Client: How does a small helical binder cover a site where greasy side chains lie among charged groups and exposed loop backbone? My target is LolD, the ATP-binding protein of the bacterial lipoprotein-releasing system.

Target sequence: MITTKNLTKIYSAGTPVRALDALTLEVAAGSFVAITGPSGSGKSTLLNIIGTLDAPSSGQVWVDGVEVSTLRGDALADFRRARIGFVFQMFHLAPALTALENVMLPLLPYRRGLPFRLEERGAELLEMVDLHARMQHLPGQLSGGEQQRVAIARALINTPRIILADEPTGNLDSQAGAEIVALLRQLNLQRGVTILISTHNEALARAADRTIRLRDGRLV

Starting minibinder, 63 residues: MKDFSNLSKEEAIELYKEYIKVIKEVFKKPYDEDIDLKNYTKEELAKMVAFLDLNFGQILSRR

This is the structural model for those sequences.
Amino acid sequence: MITTKNLTKIYSAGTPVRALDALTLEVAAGSFVAITGPSGSGKSTLLNIIGTLDAPSSGQVWVDGVEVSTLRGDALADFRRARIGFVFQMFHLAPALTALENVMLPLLPYRRGLPFRLEERGAELLEMVDLHARMQHLPGQLSGGEQQRVAIARALINTPRIILADEPTGNLDSQAGAEIVALLRQLNLQRGVTILISTHNEALARAADRTIRLRDGRLV
Amino acid sequence: MKDFSNLSKEEAIELYKEYIKVIKEVFKKPYDEDIDLKNYTKEELAKMVAFLDLNFGQILSRR
């Protein structure tokens, strides 16, 4: 599902920072994998590059059998939209949009060409995450756990091969966080979706099939 | 994904509103300016706008 070879990322503004240092790793399809490490270890950088939200400085990245490190422009955007779902610590829900509208957002520009009715798919996904009764609510009317359930439904809207979750419980209390982990595990088991989670929570890391540990941009 | 962390809070709010206006037109719903963004940090707004741009940037640039 995911392969990197000598993946390096350098941020050159001011003092150069080698955020990732020659990472070579593999993630099997259908697995639930945790990336752990201290703040600044490269976890978010790694997820962003695998997710094609940022480019490597050097090295190669394959996602779902495609070398994404060579994709550019529309081909890259099309691949990302088709194959990758994102879950973020801060949710990134648009406050002026309802839960349903937020779920529809990644496919909204392409609505006319879809082989399904986007609103119906969004409602079905919100039902799957136990939020059908709150479809018309704004994010400000939802708890953090409810907002993350909306974000998970949004990540699923185009039936991705992989979900990348960056600190998905970081803004949640322990009970709400446990529920989000259980939901992600259920999706992994029932839908076979590959899930890669960054976290500093060791209890969450122990629940994964495998743990990848980072320190100072290197595997440890 | 574009990095909007160099925007002021006011600039991030303005860009957010531009995206919301376009999105509401696509939904054929009225634009509602009542949403209070005061409690969002500059960082939260910048990341939220980056996500909107990721999904809608091409549509906005063609208008």

Consultant: It has to bury the nonpolar surface without leaving polar groups short of partners. Here, binder helix 1 lies along target A94 to L97 and reaches target E101 and L108, while helix 2 meets target F88, H92, L105 and R154. However plausible they seem, all these structures and binding effects are computed, not measured. Each mutant builds on the working design, meaning the best so far.

Client: What does M1Q do, at the binder's N-terminus?

Consultant: It is predicted to weaken binding. Binder M1 rests against target L53, and their backbones share a hydrogen bond. Glutamine keeps the packing but loses the bond. Since it has the same backbone groups, the side chain may influence how the terminus sits.

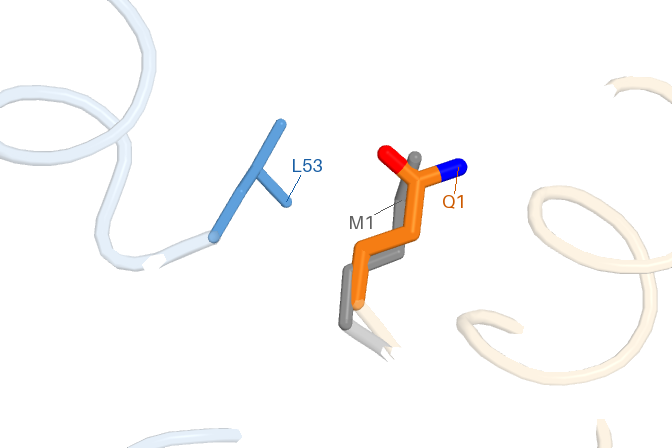
M1Q beside target L53, with the old side chain in gray, the new one in orange and the target in blue. Throughout, dashed lines are the polar contacts of just the one model drawn; only those that persist from model to model count as bonds in the text.

Client: What about F27Y/K29N, in helix 1 and the following loop?

Consultant: The pair is predicted to impair binding severely. Binder F27 lies against target E101, M104 and L108, and binder K29 forms a salt bridge with that glutamate. The mutant adds a hydroxyl and removes a positive charge, but it cannot be placed reliably, so contacts cannot apportion the blame.

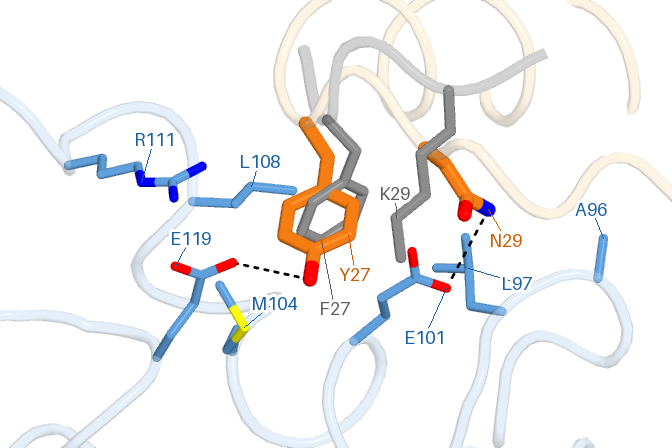
F27Y/K29N with nearby target residues, including E101, M104 and L108.

Client: And L54I/F56Y, in helix 2?

Consultant: This is predicted to weaken binding greatly. Binder L54 normally meets target L53 and R80, while binder F56 covers target L105, L108 and P109. Branching near the helix backbone or a hydroxyl on a greasy patch could be costly, but without a dependable bound arrangement, both remain guesses.

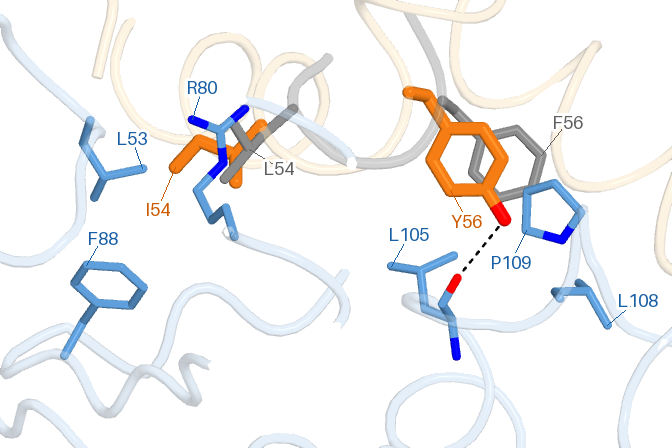
L54I/F56Y among target L53, R80, F88, L105, L108 and P109.

Client: What happens with K29N alone?

Consultant: It is predicted to impair binding sharply. The short, neutral asparagine only grazes target E101, where lysine makes a salt bridge. Binder K24 also loses its bridge to that glutamate and its hydrogen bond to the target A96 backbone, and binder N55 leaves target P106. The lysine therefore seems to steady more than its own contact.

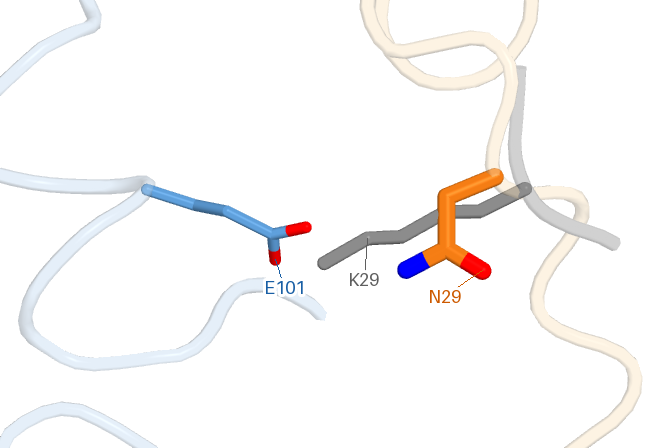
K29N next to target E101.

Client: How does F51Q fare, in helix 2?

Consultant: Binding is predicted to weaken drastically. The ring of binder F51 sits among target F88, H92, L105 and R154. The mutant has no trustworthy placement, but a flexible, polar amide is probably a poor substitute for that broad aromatic face.

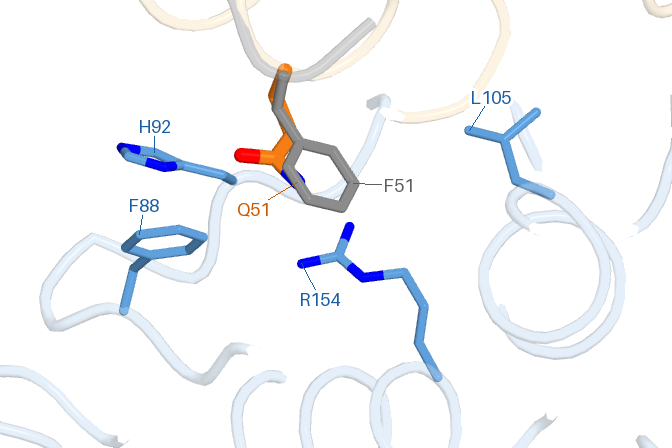
F51Q amid target F88, H92, L105 and R154.

Client: And F27M, in helix 1?

Consultant: That is predicted to improve binding, and this mutant becomes the working design. Methionine keeps the contacts with target E101 and L108 but gives up target M104, while binder K24 loses its hydrogen bond to target A96. Those losses do not explain the gain; perhaps a flexible chain fits more easily than a ring.

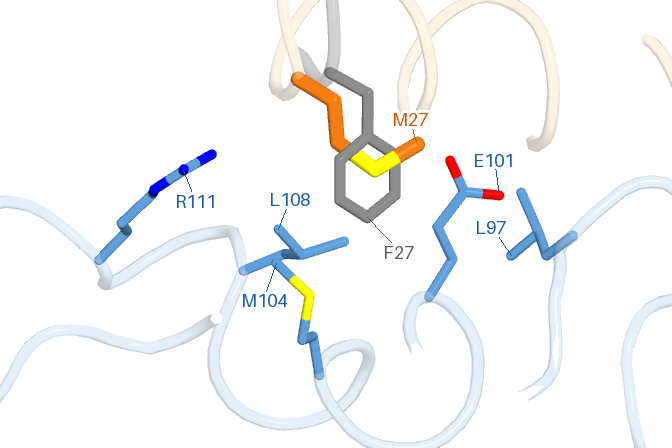
F27M with target L97, E101, M104, L108 and R111.

Client: What does K47D do, in helix 2?

Consultant: The charge reversal is predicted to impair binding. Both side chains lean on target H92, so the contacts offer no explanation. Aspartate's negative charge could be unwelcome at this spot.

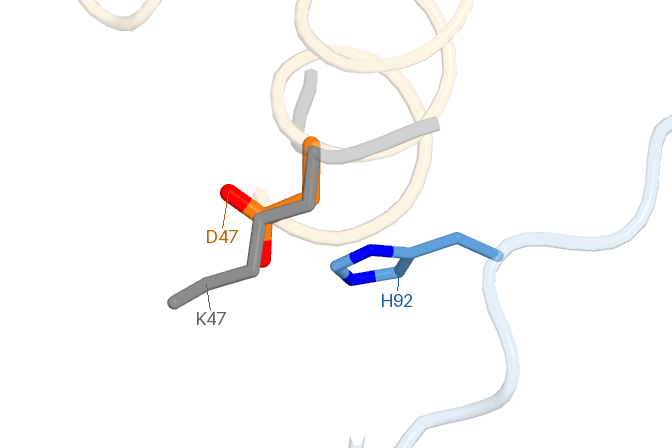
K47D beside target H92.

Client: What about M48R/Q58M, in the same helix?

Consultant: Together they are predicted to weaken binding substantially. Binder M48 touches target L93 and P95. Arginine lies against target H92 and P95 and hydrogen bonds to the target L93 backbone, while methionine at binder position 58 forfeits glutamine's hydrogen bond to target D74. That loss, the cost of partly burying a charge, or both may outweigh the new bond.

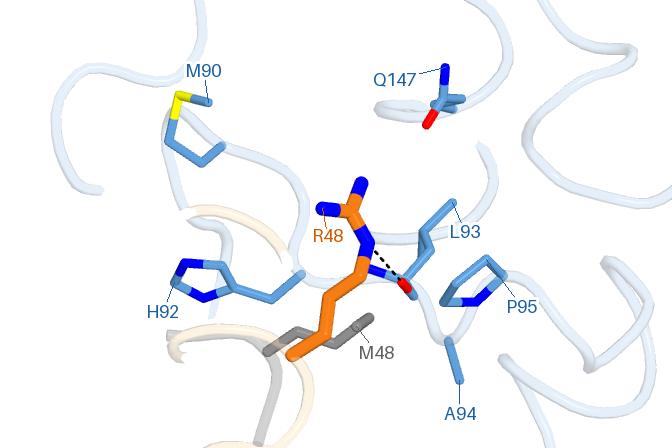
M48R with surrounding target residues, including H92, L93 and P95.

Client: And F51G?

Consultant: It is predicted to impair binding heavily. Glycine keeps none of the ring's contacts. Binder L54 and N55 pick up target F88 and R154, respectively, and binder M1 shifts from target L53 to H92, but binder Y16 loses target A94 and binder L37 loses target P95. Neighbors apparently cannot make up for the missing ring.

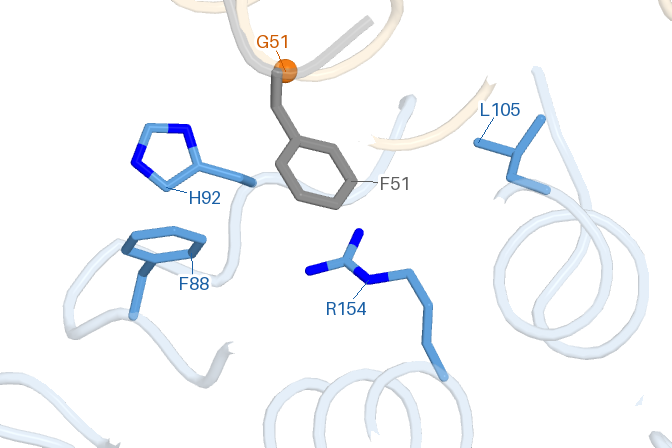
F51G among target F88, H92, L105 and R154.

Client: How about I35M/F51D, in the connecting loop and helix 2?

Consultant: This mutant is predicted to weaken binding greatly. Binder I35 sits on target P95 and A96, whereas methionine merely brushes the alanine. Aspartate touches and hydrogen bonds to target H92 but abandons the ring's other partners, and binder Y16 loses its bond to the target A96 backbone. Lost packing plausibly outweighs the polar gain, though neither substitution is isolated.

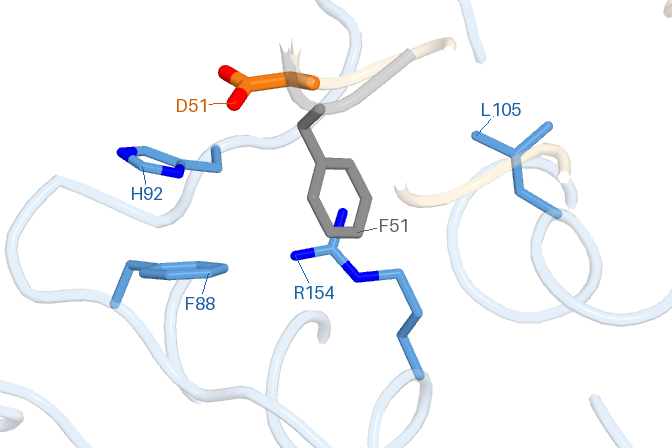
F51D with target F88, H92, L105 and R154.

Client: What does M48F do?

Consultant: Binding is predicted to weaken markedly. Phenylalanine retains target L93 and P95 and adds target H92. Elsewhere, binder Y16 gains packing with target A96 and binder I35 with target L138, while binder L37 comes off target P95. The contacts do not readily explain so large a penalty, though a rigid ring may displace its neighbors.

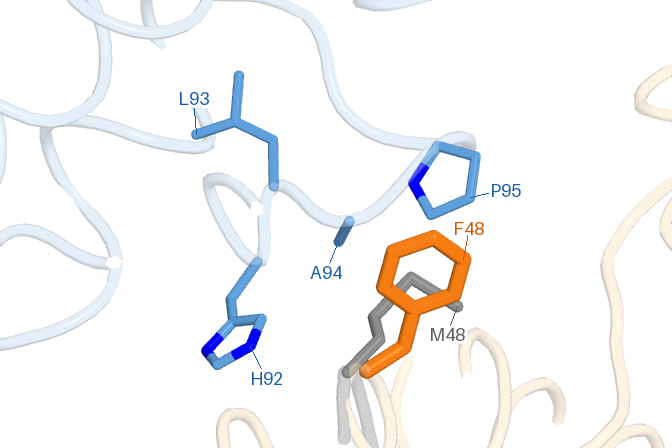
M48F beside target H92, L93, A94 and P95.

Client: And the adjacent pair F51L/L52E?

Consultant: It is predicted to impair binding severely. Leucine replaces the aromatic ring, and glutamate puts a charge where binder L52 touches target L105. Either could disrupt nonpolar packing, but the mutant's position on the target is too uncertain to describe new contacts.

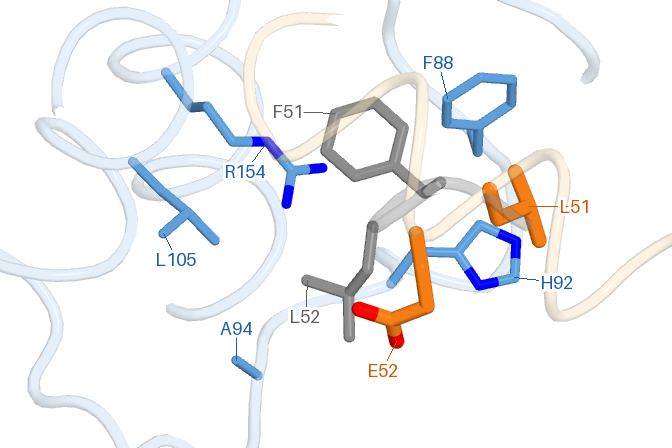
F51L/L52E with target F88, H92, A94, L105 and R154.

Client: What about I20M/K29N, in helix 1 and the loop?

Consultant: These are predicted to weaken binding sharply. Binder I20 touches target A96 and L97, and methionine keeps only the leucine. Asparagine finds no lasting partner, and the salt bridges from binder K24 and K29 to target E101 both disappear. K29N may be enough to account for this, given its effect alone, so I20M remains unresolved.

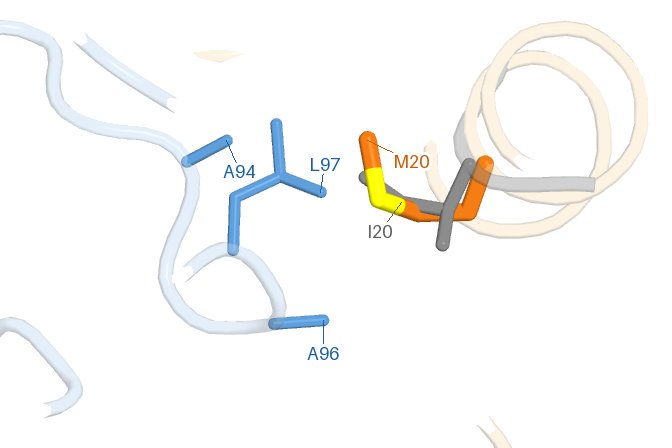
I20M near target A94, A96 and L97.

Client: How does I35V fare?

Consultant: It is predicted to leave binding essentially unchanged. Valine is a carbon smaller but similarly branched, and it still covers target P95 and A96, suggesting that the extra carbon adds little. The working design keeps isoleucine.

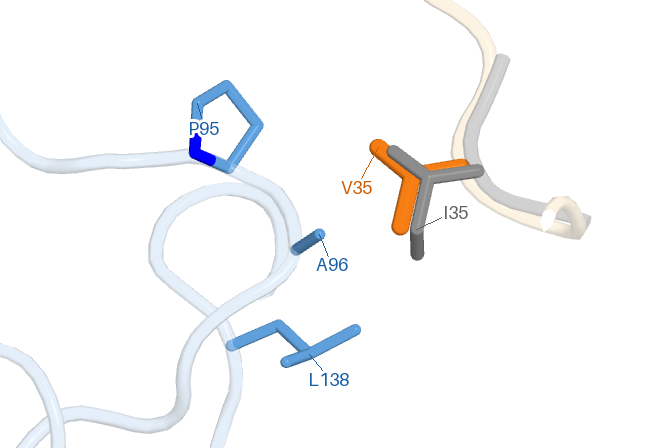
I35V with target P95, A96 and L138.

Client: What happens with I20V/F51D?

Consultant: The combination is predicted to impair binding drastically. Valine shortens the side chain facing target A96 and L97, and aspartate replaces the ring with a small, charged group. No reliable bound structure emerges, so the new contacts are unknown. Losing the ring is the likelier cause, judging by F51Q and F51G, but I20V may contribute.

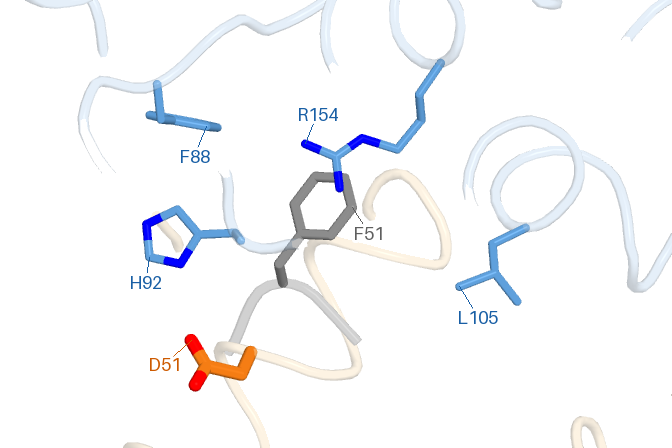
F51D amid target F88, H92, L105 and R154.

Client: And K47G/F51Y?

Consultant: The pair is predicted to strengthen binding, and both join the working design. Tyrosine preserves the ring's packing with target F88, H92, L105 and R154 and adds a hydrogen bond to that arginine. Glycine largely relinquishes lysine's contact with target H92, which binder M48 now touches. An aromatic ring with a polar tip plausibly suits this mixed pocket, but neither substitution appears alone, so the credit belongs to the pair.

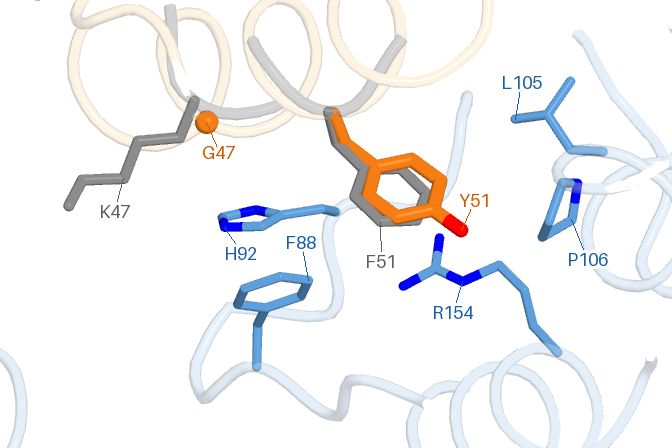
K47G/F51Y with target F88, H92, L105, P106 and R154.

Client: What does L54R do?

Consultant: It is predicted to weaken binding. Arginine stays against target L53 but loses leucine's contact with target R80, possibly because the two positive charges repel. Binder M1 also gives up its backbone hydrogen bond with target L53 and its packing against target F88.

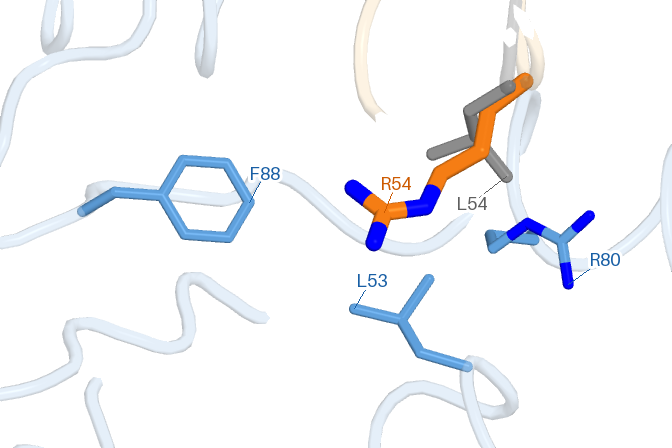
L54R near target L53, R80 and F88.

Client: Which design comes out best overall?

Consultant: The working design carrying F27M/K47G/F51Y. Together, these substitutions are predicted to improve binding greatly over the start, and the interface is modelled with confidence.

Final sequence: MKDFSNLSKEEAIELYKEYIKVIKEVMKKPYDEDIDLKNYTKEELAGMVAYLDLNFGQILSRR

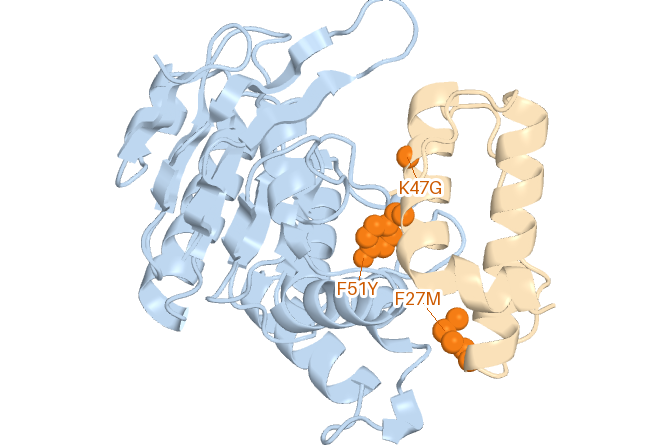
The whole final complex, with the target in pale blue, the binder in pale orange and the F27M/K47G/F51Y side chains as orange spheres.

Client: So what does this target want from a binder?

Consultant: The predictions favor an aromatic ring at binder position 51, filling the pocket of target F88, H92, L105 and R154. Tyrosine, which can also hydrogen bond to the arginine, does best there when paired with binder G47. They also favor a long, positive side chain at binder position 29, where lysine joins binder K24 in bridging to target E101.

Around those anchors, the modelled interface is mostly nonpolar. Methionine is preferred to phenylalanine at binder positions 27 and 48, and to glutamine at position 1. Either isoleucine or valine serves at binder position 35, over target P95 and A96, while leucine suits position 54. Binder Y16 supplies a hydrogen bond to the target's loop backbone, and binder F56 covers target L105, L108 and P109, although their individual contributions are unknown.

The predictions argue against removing the ring at binder position 51, trading the lysine at 29 for a short neutral residue, or placing aspartate at 47 or arginine at 54. Nor do they reward extra contacts as such: a new hydrogen bond seems most useful when the existing packing and polar partnerships survive alongside it.